# A nanobody against HmoA, one side chain at a time

The starting design is a 121-residue nanobody (VHH) that sits against the heme-degrading monooxygenase HmoA from Actinomycetes. Its CDR1 and CDR2 binding loops lie along a target loop and the adjoining helix, while CDR3 reaches a hydrophobic patch formed by helix and strand residues.

Target sequence: MSRLRVLVYAAAPESDPDAVSAAYRRISEALRGTPGLLGNELLRSTLDDGAFLVMSEWESREAFEGWEQGSSHRDTTAPLRPFQDASKGRPFGIYQVVASY

Starting nanobody: EVQLVESGGGVVQPGGSLRLSCAASGFTISDYILYWYRQAAGIERELIASINEAGVANYVDSVKGRFTISRDNSENTMYLQMNSLRAEDTGLYYCAAFRVKGRLFDWEQYWGQGTLVTVSS

A model of the two together, with the target as the first chain:
């Protein structure tokens, strides 16, 4: 099965530069022990001030979809919703790993 | 039944201003991310501005400082104020609305028909 990468784009407002980090901490606590979740990271853009990326890796699309169908998914991701970064269109990307070395 | 309708386009001289409106019907914009795109002849449609449900706006560099996106959830309408217009701003301007319906694989996106902006001397 191909691993799945889920990317969530976020931007911190100038008035609260720690907002995304705080929201991420709450999400990461809720994600602890999630079946099929291989990793979760908050990345800060080095090129665009205030821009962040939450990157998760899942064993499979089925593992991610199983978590999303659970009743707690919406509550778990709610802390980031105010900070969604739509500058690239959609505030998320979903990628299947097709190669690795 | 679901519609986004742009208005306010027209012909304007360089340095001029226009205000575009995008009125929604059949749905409420309050929990959507809203966008303005533009398309010049022979070029792919370009995202130029977005505003999230919390009111945080983002712009591409070419319009930053000149264009302002805003939303009025009570009027179910969003706007693009365009100042200091340039010939390069000529094109068809579309509004769009997007939300995730609880799961990332389950989303909605709606598009307007476009309104033409012509900047010419």
């Amino acid at each position: 099965m191909s691993r799945l990468r889920v990317l969530v784009y976020a931007a911190a407002p100038e008035s609260d530069p720690d907002a995304v980090s705080a929201a991420y901490r709450r999400i990461s606590e809720a994600l602890r022990g999630t079946p099929g979740l291989l990793g979760n990271e908050l990345l800060r853009s080095t090129l665009d001030d205030g821009a962040f990326l939450v990157m998760s890796e899942w064993e499979s699309r089925e593992a991610f979809e199983g978590w999303e169908q659970g009743s707690s998914h919406r509550d778990t991701t709610a802390p980031l919703r105010p900070f969604q970064d739509a500058s690239k269109g959609r505030p998320f990307g979903i990628y299947q790993v097709v190669a690795s070395y | 039944e679901v519609q986004l309708v742009e208005s306010g386009g027209g012909v304007v001289q360089p340095g001029g201003s226009l205000r575009l409106s995008c009125a929604a019907s059949g749905f409420t914009i309050s929990d959507y991310i809203l966008y303005w795109y533009r398309q010049a002849a022979g070029i792919e449609r370009e995202l130029i501005a977005s505003i999230n449900e919390a009111g945080v706006a983002n712009y591409v560099d070419s319009v930053k400082g000149r264009f302002t996106i805003s939303r009025d959830n009570s009027e179910n309408t969003m706007y693009l104020q365009m100042n200091s217009l340039r010939a390069e701003d000529t094109g068809l301007y579309y509004c769009a609305a997007f939300r995730v319906k609880g799961r990332l694989f389950d989303w909605e996106q709606y598009w307007g028909q476009g309104t033409l902006v012509t900047v010419s001397s």

Numbering runs sequentially along each chain and follows no antibody scheme. The binder's I33, Y35, L47, S50 and N58 meet the target loop from Q84 to P91, and its N52, E53 and A54 sit around the target's R81 and P82. In CDR3, L104 and F105 cover the patch made by the target's F64, F92 and I94.

All structures and outcomes here are model predictions, and none comes from an experiment. Each trial makes a mutation in the template, the best nanobody so far, and is compared with it.

## CDR3 and the hydrophobic surface

The binder's F98 rests against the target's R90, P91 and F92. What does F98Q do?

The variant ranks worse, and the starting design remains the template. The complex cannot be placed reliably, so glutamine's contacts are unknown. A flexible, polar amide is probably a poor substitute for a flat ring against proline and phenylalanine.

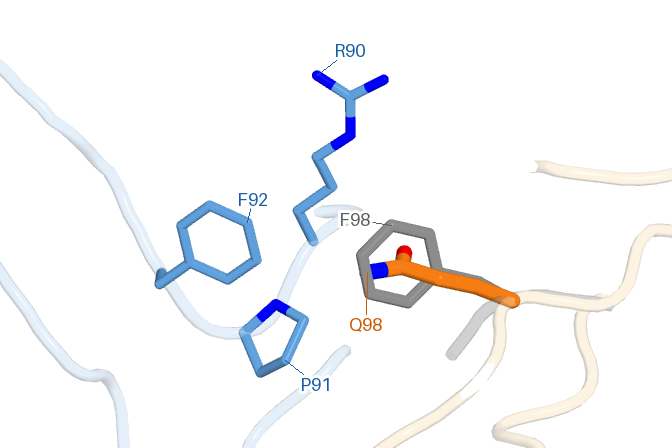
F98Q laid onto the template's pose, with the old side chain in gray, the new one in orange and target residues R90, P91 and F92 in blue. Only one of the repeated predictions is pictured each time, with dashes for its possible hydrogen bonds; the text goes by what most predictions agree on, which may be fewer bonds.

What about F98Y, which adds a hydroxyl to the ring that meets those same target residues?

This mutation is also predicted to be harmful. No dependable pose emerges, but aromatic character alone is evidently not enough. The hydroxyl may lack room or a hydrogen-bond partner.

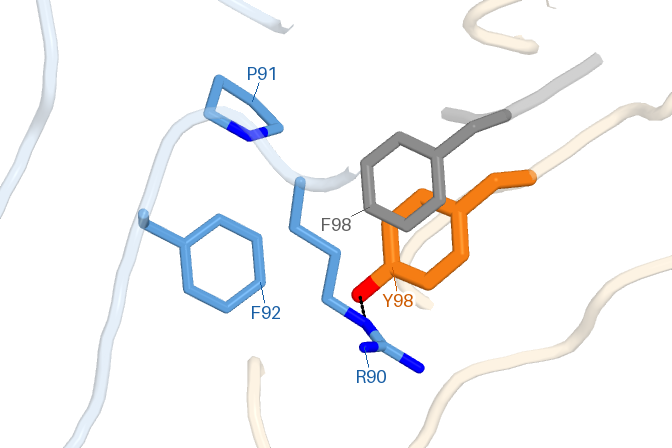
F98Y beside target residues R90, P91 and F92.

The binder's L104 touches the target's F64, F92 and I94, and its backbone hydrogen-bonds to the target's E68. How does L104K fare?

It ranks far worse. Where the lysine would settle is uncertain, but burying a charge among hydrophobic side chains means stripping away its water, a likely cost here.

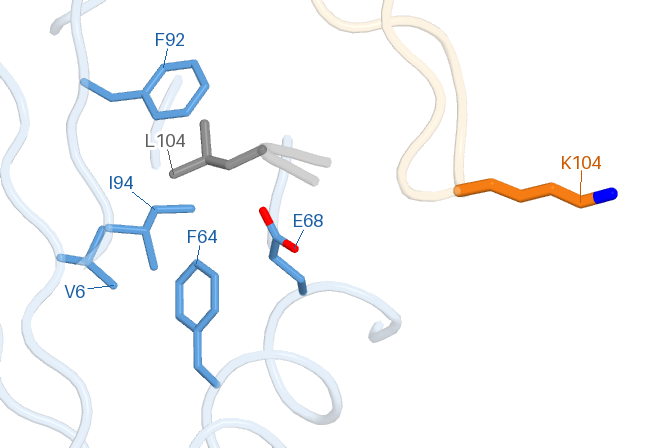
L104K laid onto the template's pose, with target residues V6, F64, E68, F92 and I94.

## CDR2 along the target loop and helix

The binder's small S50 lies against the target's A86. What follows from S50D?

The design ranks worse and has no well-defined pose. Alanine's methyl group cannot pair with a carboxylate, and the target's nearby D85 may repel the added charge.

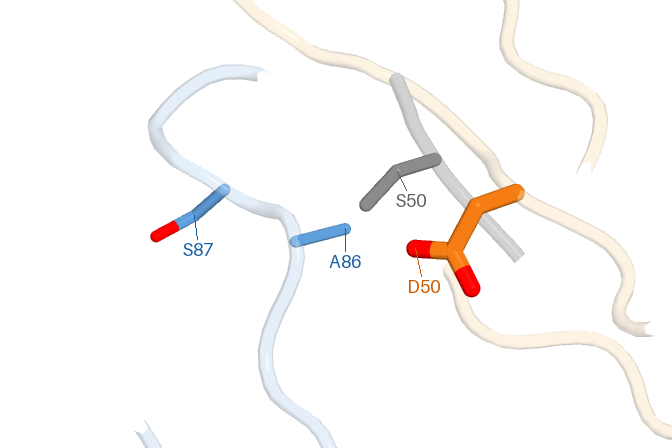
S50D with target residues A86 and S87.

How does S50F compare, putting a large ring where serine meets the target's A86?

It is predicted to be harmless, ranking about level with the template, and is not carried forward. F50 spreads over the target's D85, A86 and S87, while the binder's E53 loses its salt bridge to the target's R81. The gain and loss may cancel. Position 50 seems to accept bulk more readily than negative charge.

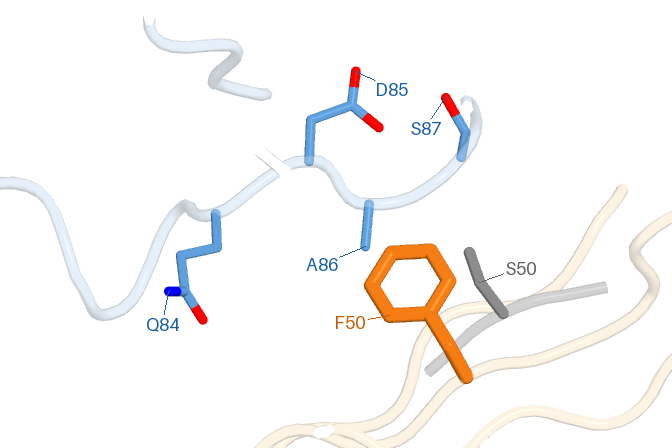
S50F alongside target residues Q84, D85, A86 and S87.

In the template, the binder's E53 leans on the target's R81 and forms that salt bridge. What happens with E53D, which has the same charge on a shorter side chain?

The mutation is predicted to be harmful. Aspartate might not reach the arginine, but the structure is too uncertain to tell. Since S50F loses the bridge at no net cost, reach may be only part of the explanation.

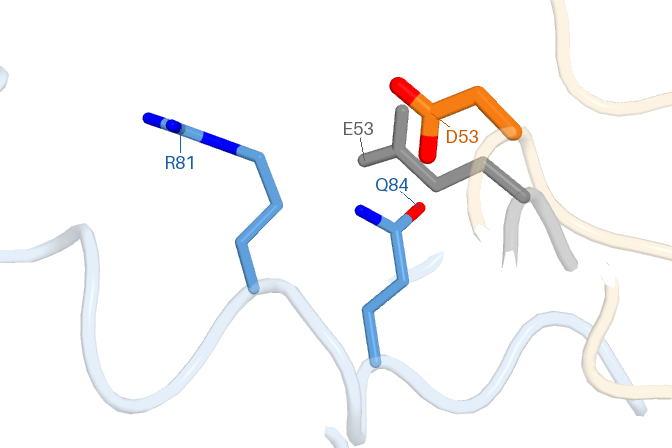
E53D near target residues R81 and Q84.

## CDR3 around the target's R90 and F92

F98V puts a small, branched hydrophobic residue in place of the binder ring that meets the target's R90, P91 and F92. How does it rank?

It ranks worse, with no trustworthy placement. Taken together, glutamine, tyrosine and valine suggest that this position prefers a side chain that is both broad and fully nonpolar.

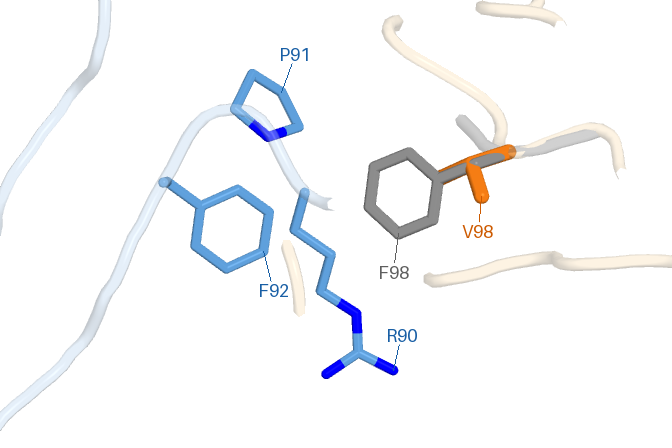
F98V laid onto the template's pose, with target residues R90, P91 and F92.

The binder's V100 sits against the target's F92. What is the effect of V100Y?

The predicted effect is harmful, and the new contacts cannot be read with confidence. Aromatic rings can stack, but tyrosine may be too large for the space that valine occupies.

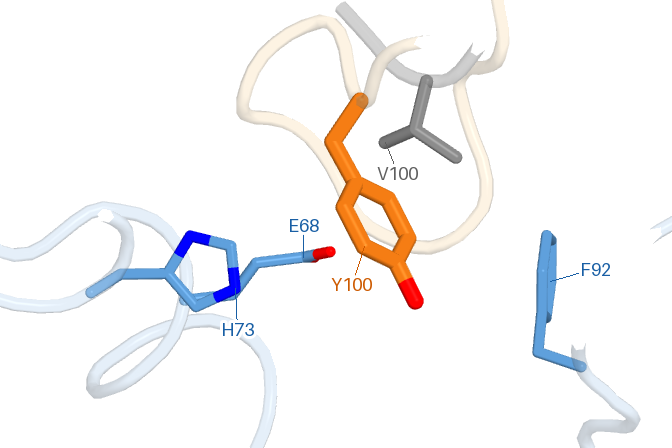
V100Y with target residues E68, H73 and F92.

The binder's W107 lies against the target's R90. What comes of W107Y?

The ranking is essentially unchanged, and the template keeps tryptophan. Y107 still rests on the target's R90 and also hydrogen-bonds to it. Either ring can offer arginine an aromatic face, and the new bond may offset tyrosine's smaller surface.

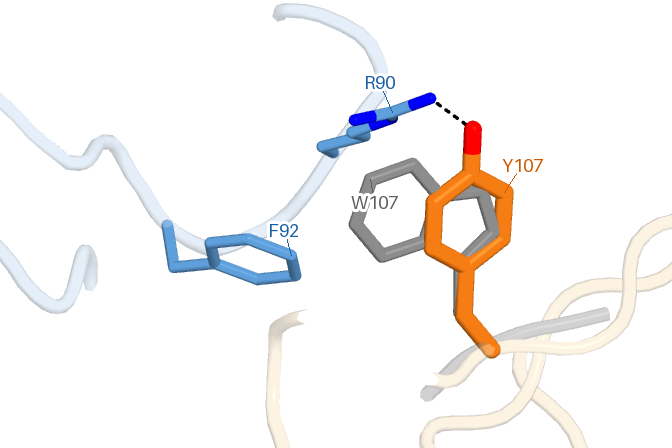
W107Y next to target residues R90 and F92.

## CDR2 beside the target's S87

The binder's N58 touches the target's S87. What does N58R, with its longer, positively charged side chain, do?

The variant ranks better and becomes the template. R58 keeps the contact with the target's S87, lies against its D85, and forms salt bridges with its D48 and D85. The binder's N52 also gains contact with the target's F83. Arginine probably helps by carrying a complementary charge to acidic residues that asparagine leaves unengaged.

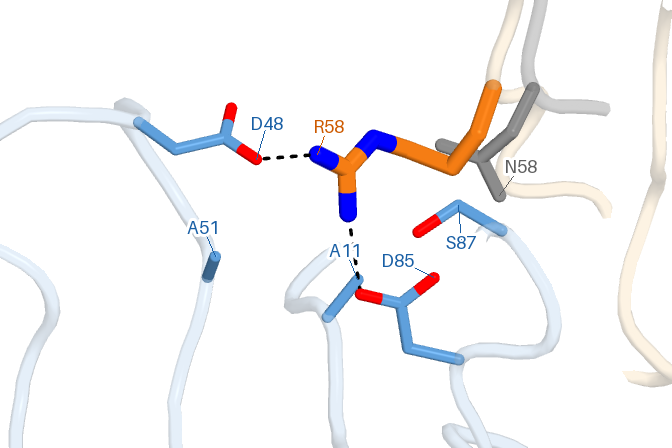
N58R among target residues A11, D48, A51, D85 and S87.

## CDR3 facing the target's helices

In this template, the binder's F105 touches the target's R61 and I94. How does F105L fare?

It is predicted to be helpful and joins N58R in the template. L105 stays against the target's I94 but no longer meets its R61. The contacts alone do not explain the gain, though leucine may fit more easily beside the hydrophobic patch than a rigid ring does.

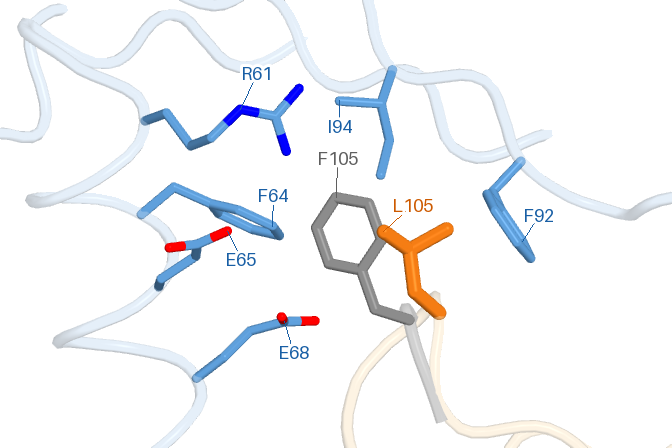
F105L with target residues R61, F64, E65, E68, F92 and I94.

The binder's R99 has no consistent contact with the target. What happens when R99D reverses its charge?

The design ranks far worse. D99 finds no lasting partner either, but contacts shift around it. The binder's V100 moves from the target's F92 to its R81, the binder's K101 also meets that arginine, and the binder's F98 picks up the target's F92. Meanwhile, the binder's L104 leaves the target's I94, and the binder's N52 loses a hydrogen bond to the backbone of the target's F83. The charge reversal may reshape CDR3 or alter how it approaches the target.

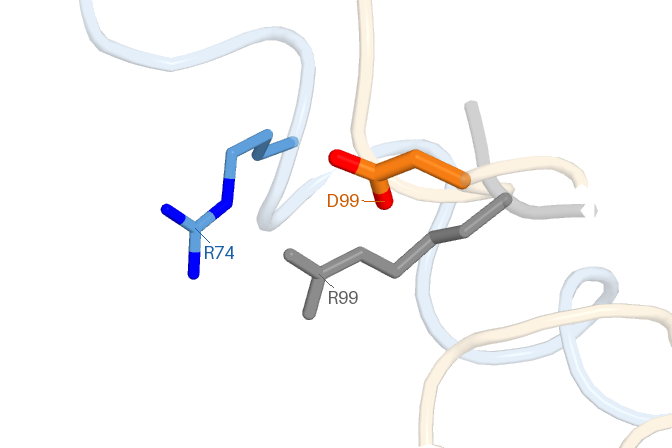
R99D with target residue R74.

What if R99S replaces that same unpartnered arginine with something small and neutral?

This ranks worse, so R99 stays. S99 does form a hydrogen bond to the target's R81, which shows that an added contact need not improve a design. Both mutations suggest an indirect role for arginine, perhaps in loop shape or charge balance.

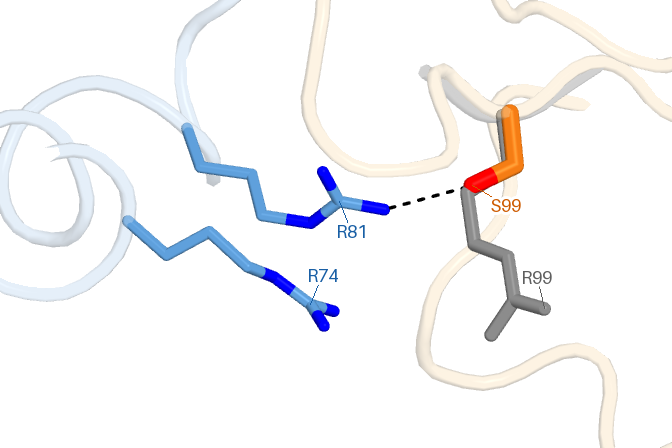
R99S near target residues R74 and R81.

## The acidic pair, the hydrophobic patch and CDR1

The template's R58 forms a salt bridge with the target's D85 and rests on its S87. What does R58G do by removing the side chain?

The mutation is predicted to be harmful, and arginine is retained. G58 only grazes the target's S87, the salt bridge is gone, and the binder's framework residue L47 shifts from the target's S87 to its K88. With both asparagine and glycine ranking below arginine, length and positive charge appear to matter here.

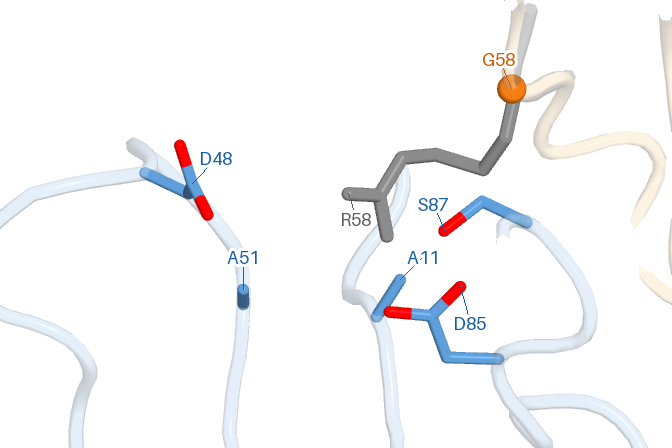
R58G with target residues A11, D48, A51, D85 and S87.

The binder's L104 still meets the target's F64, F92 and I94. How does L104I, a swap between isomers, compare?

Isoleucine ranks worse, leaving the template as it is. It keeps the target's F64 and F92 and the backbone hydrogen bond to the target's E68, but loses the target's I94. Branching closer to the backbone probably changes which surfaces it can cover. Alongside L104K, this suggests that the site selects for shape as well as hydrophobicity.

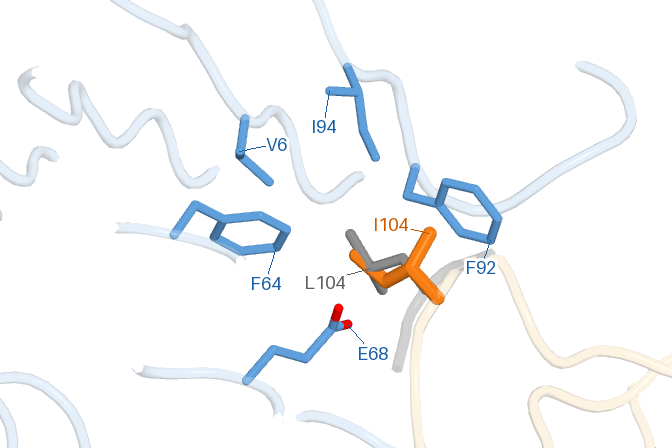
L104I among target residues V6, F64, E68, F92 and I94.

In CDR1, the binder's Y35 touches the target's A86 and G89 and hydrogen-bonds to the backbone of that glycine. What results when Y35F removes the hydroxyl?

The design ranks better, and the mutation enters the template. F35 keeps only the target's A86, while the binder's L105 gains contact with the target's F92. The local contacts do not account for the improvement. The hydrogen bond may not have repaid the cost of burying a hydroxyl, or its removal may let the nanobody settle differently.

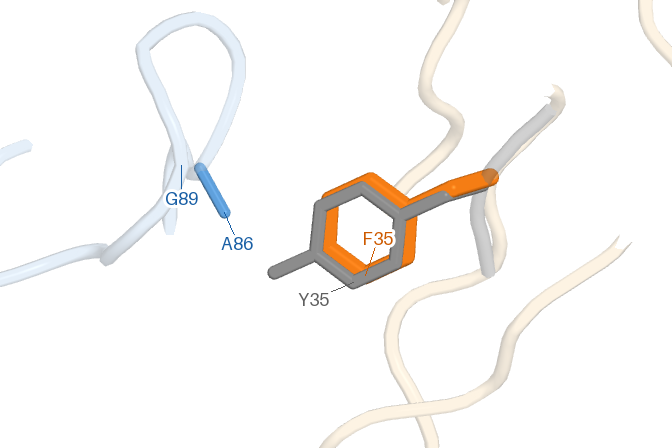
Y35F beside target residues A86 and G89.

## The whole interface

The best design in the series is Y35F+N58R+F105L. It ranks far better than the starting design, although confidence in its predicted interface is only moderate.

Final nanobody: EVQLVESGGGVVQPGGSLRLSCAASGFTISDYILFWYRQAAGIERELIASINEAGVARYVDSVKGRFTISRDNSENTMYLQMNSLRAEDTGLYYCAAFRVKGRLLDWEQYWGQGTLVTVSS

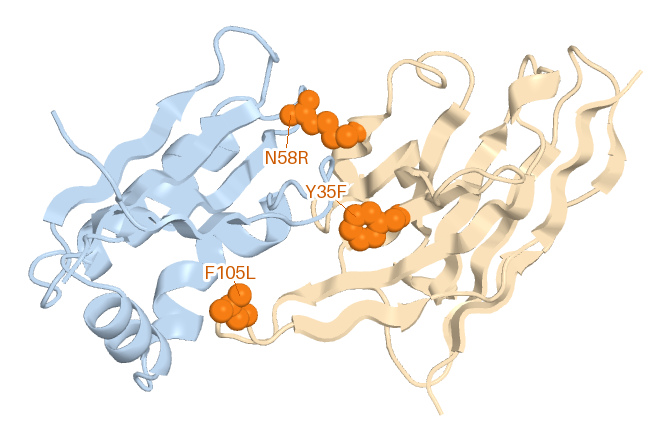
The whole final complex, with the target in pale blue, the binder in pale orange and the side chains of Y35F+N58R+F105L as orange spheres.

## What HmoA wants from a binder

On the target's F64, F92 and I94, the predictions favor closely fitting aliphatic side chains: leucine at binder positions 104 and 105 and valine at 100. Along the target loop, they favor phenylalanine over tyrosine at binder positions 35 and 98, against the target's A86 and P91 respectively. Binder position 107 accepts tryptophan or tyrosine against the target's R90.

Among the binder's charged residues, the predictions favor arginine at 58 to reach the target's D48 and D85, and arginine at 99 despite its lack of a steady partner. Glutamate is preferred to aspartate at 53, although in the final model it meets the target's P82 and no longer forms the original salt bridge.

The changes to avoid in the binder, according to these predictions, are above all lysine at 104 and aspartate at 99. Also disfavored are aspartate at 50, glycine at 58, glutamine or valine at 98, serine at 99, tyrosine at 100 and even isoleucine at 104.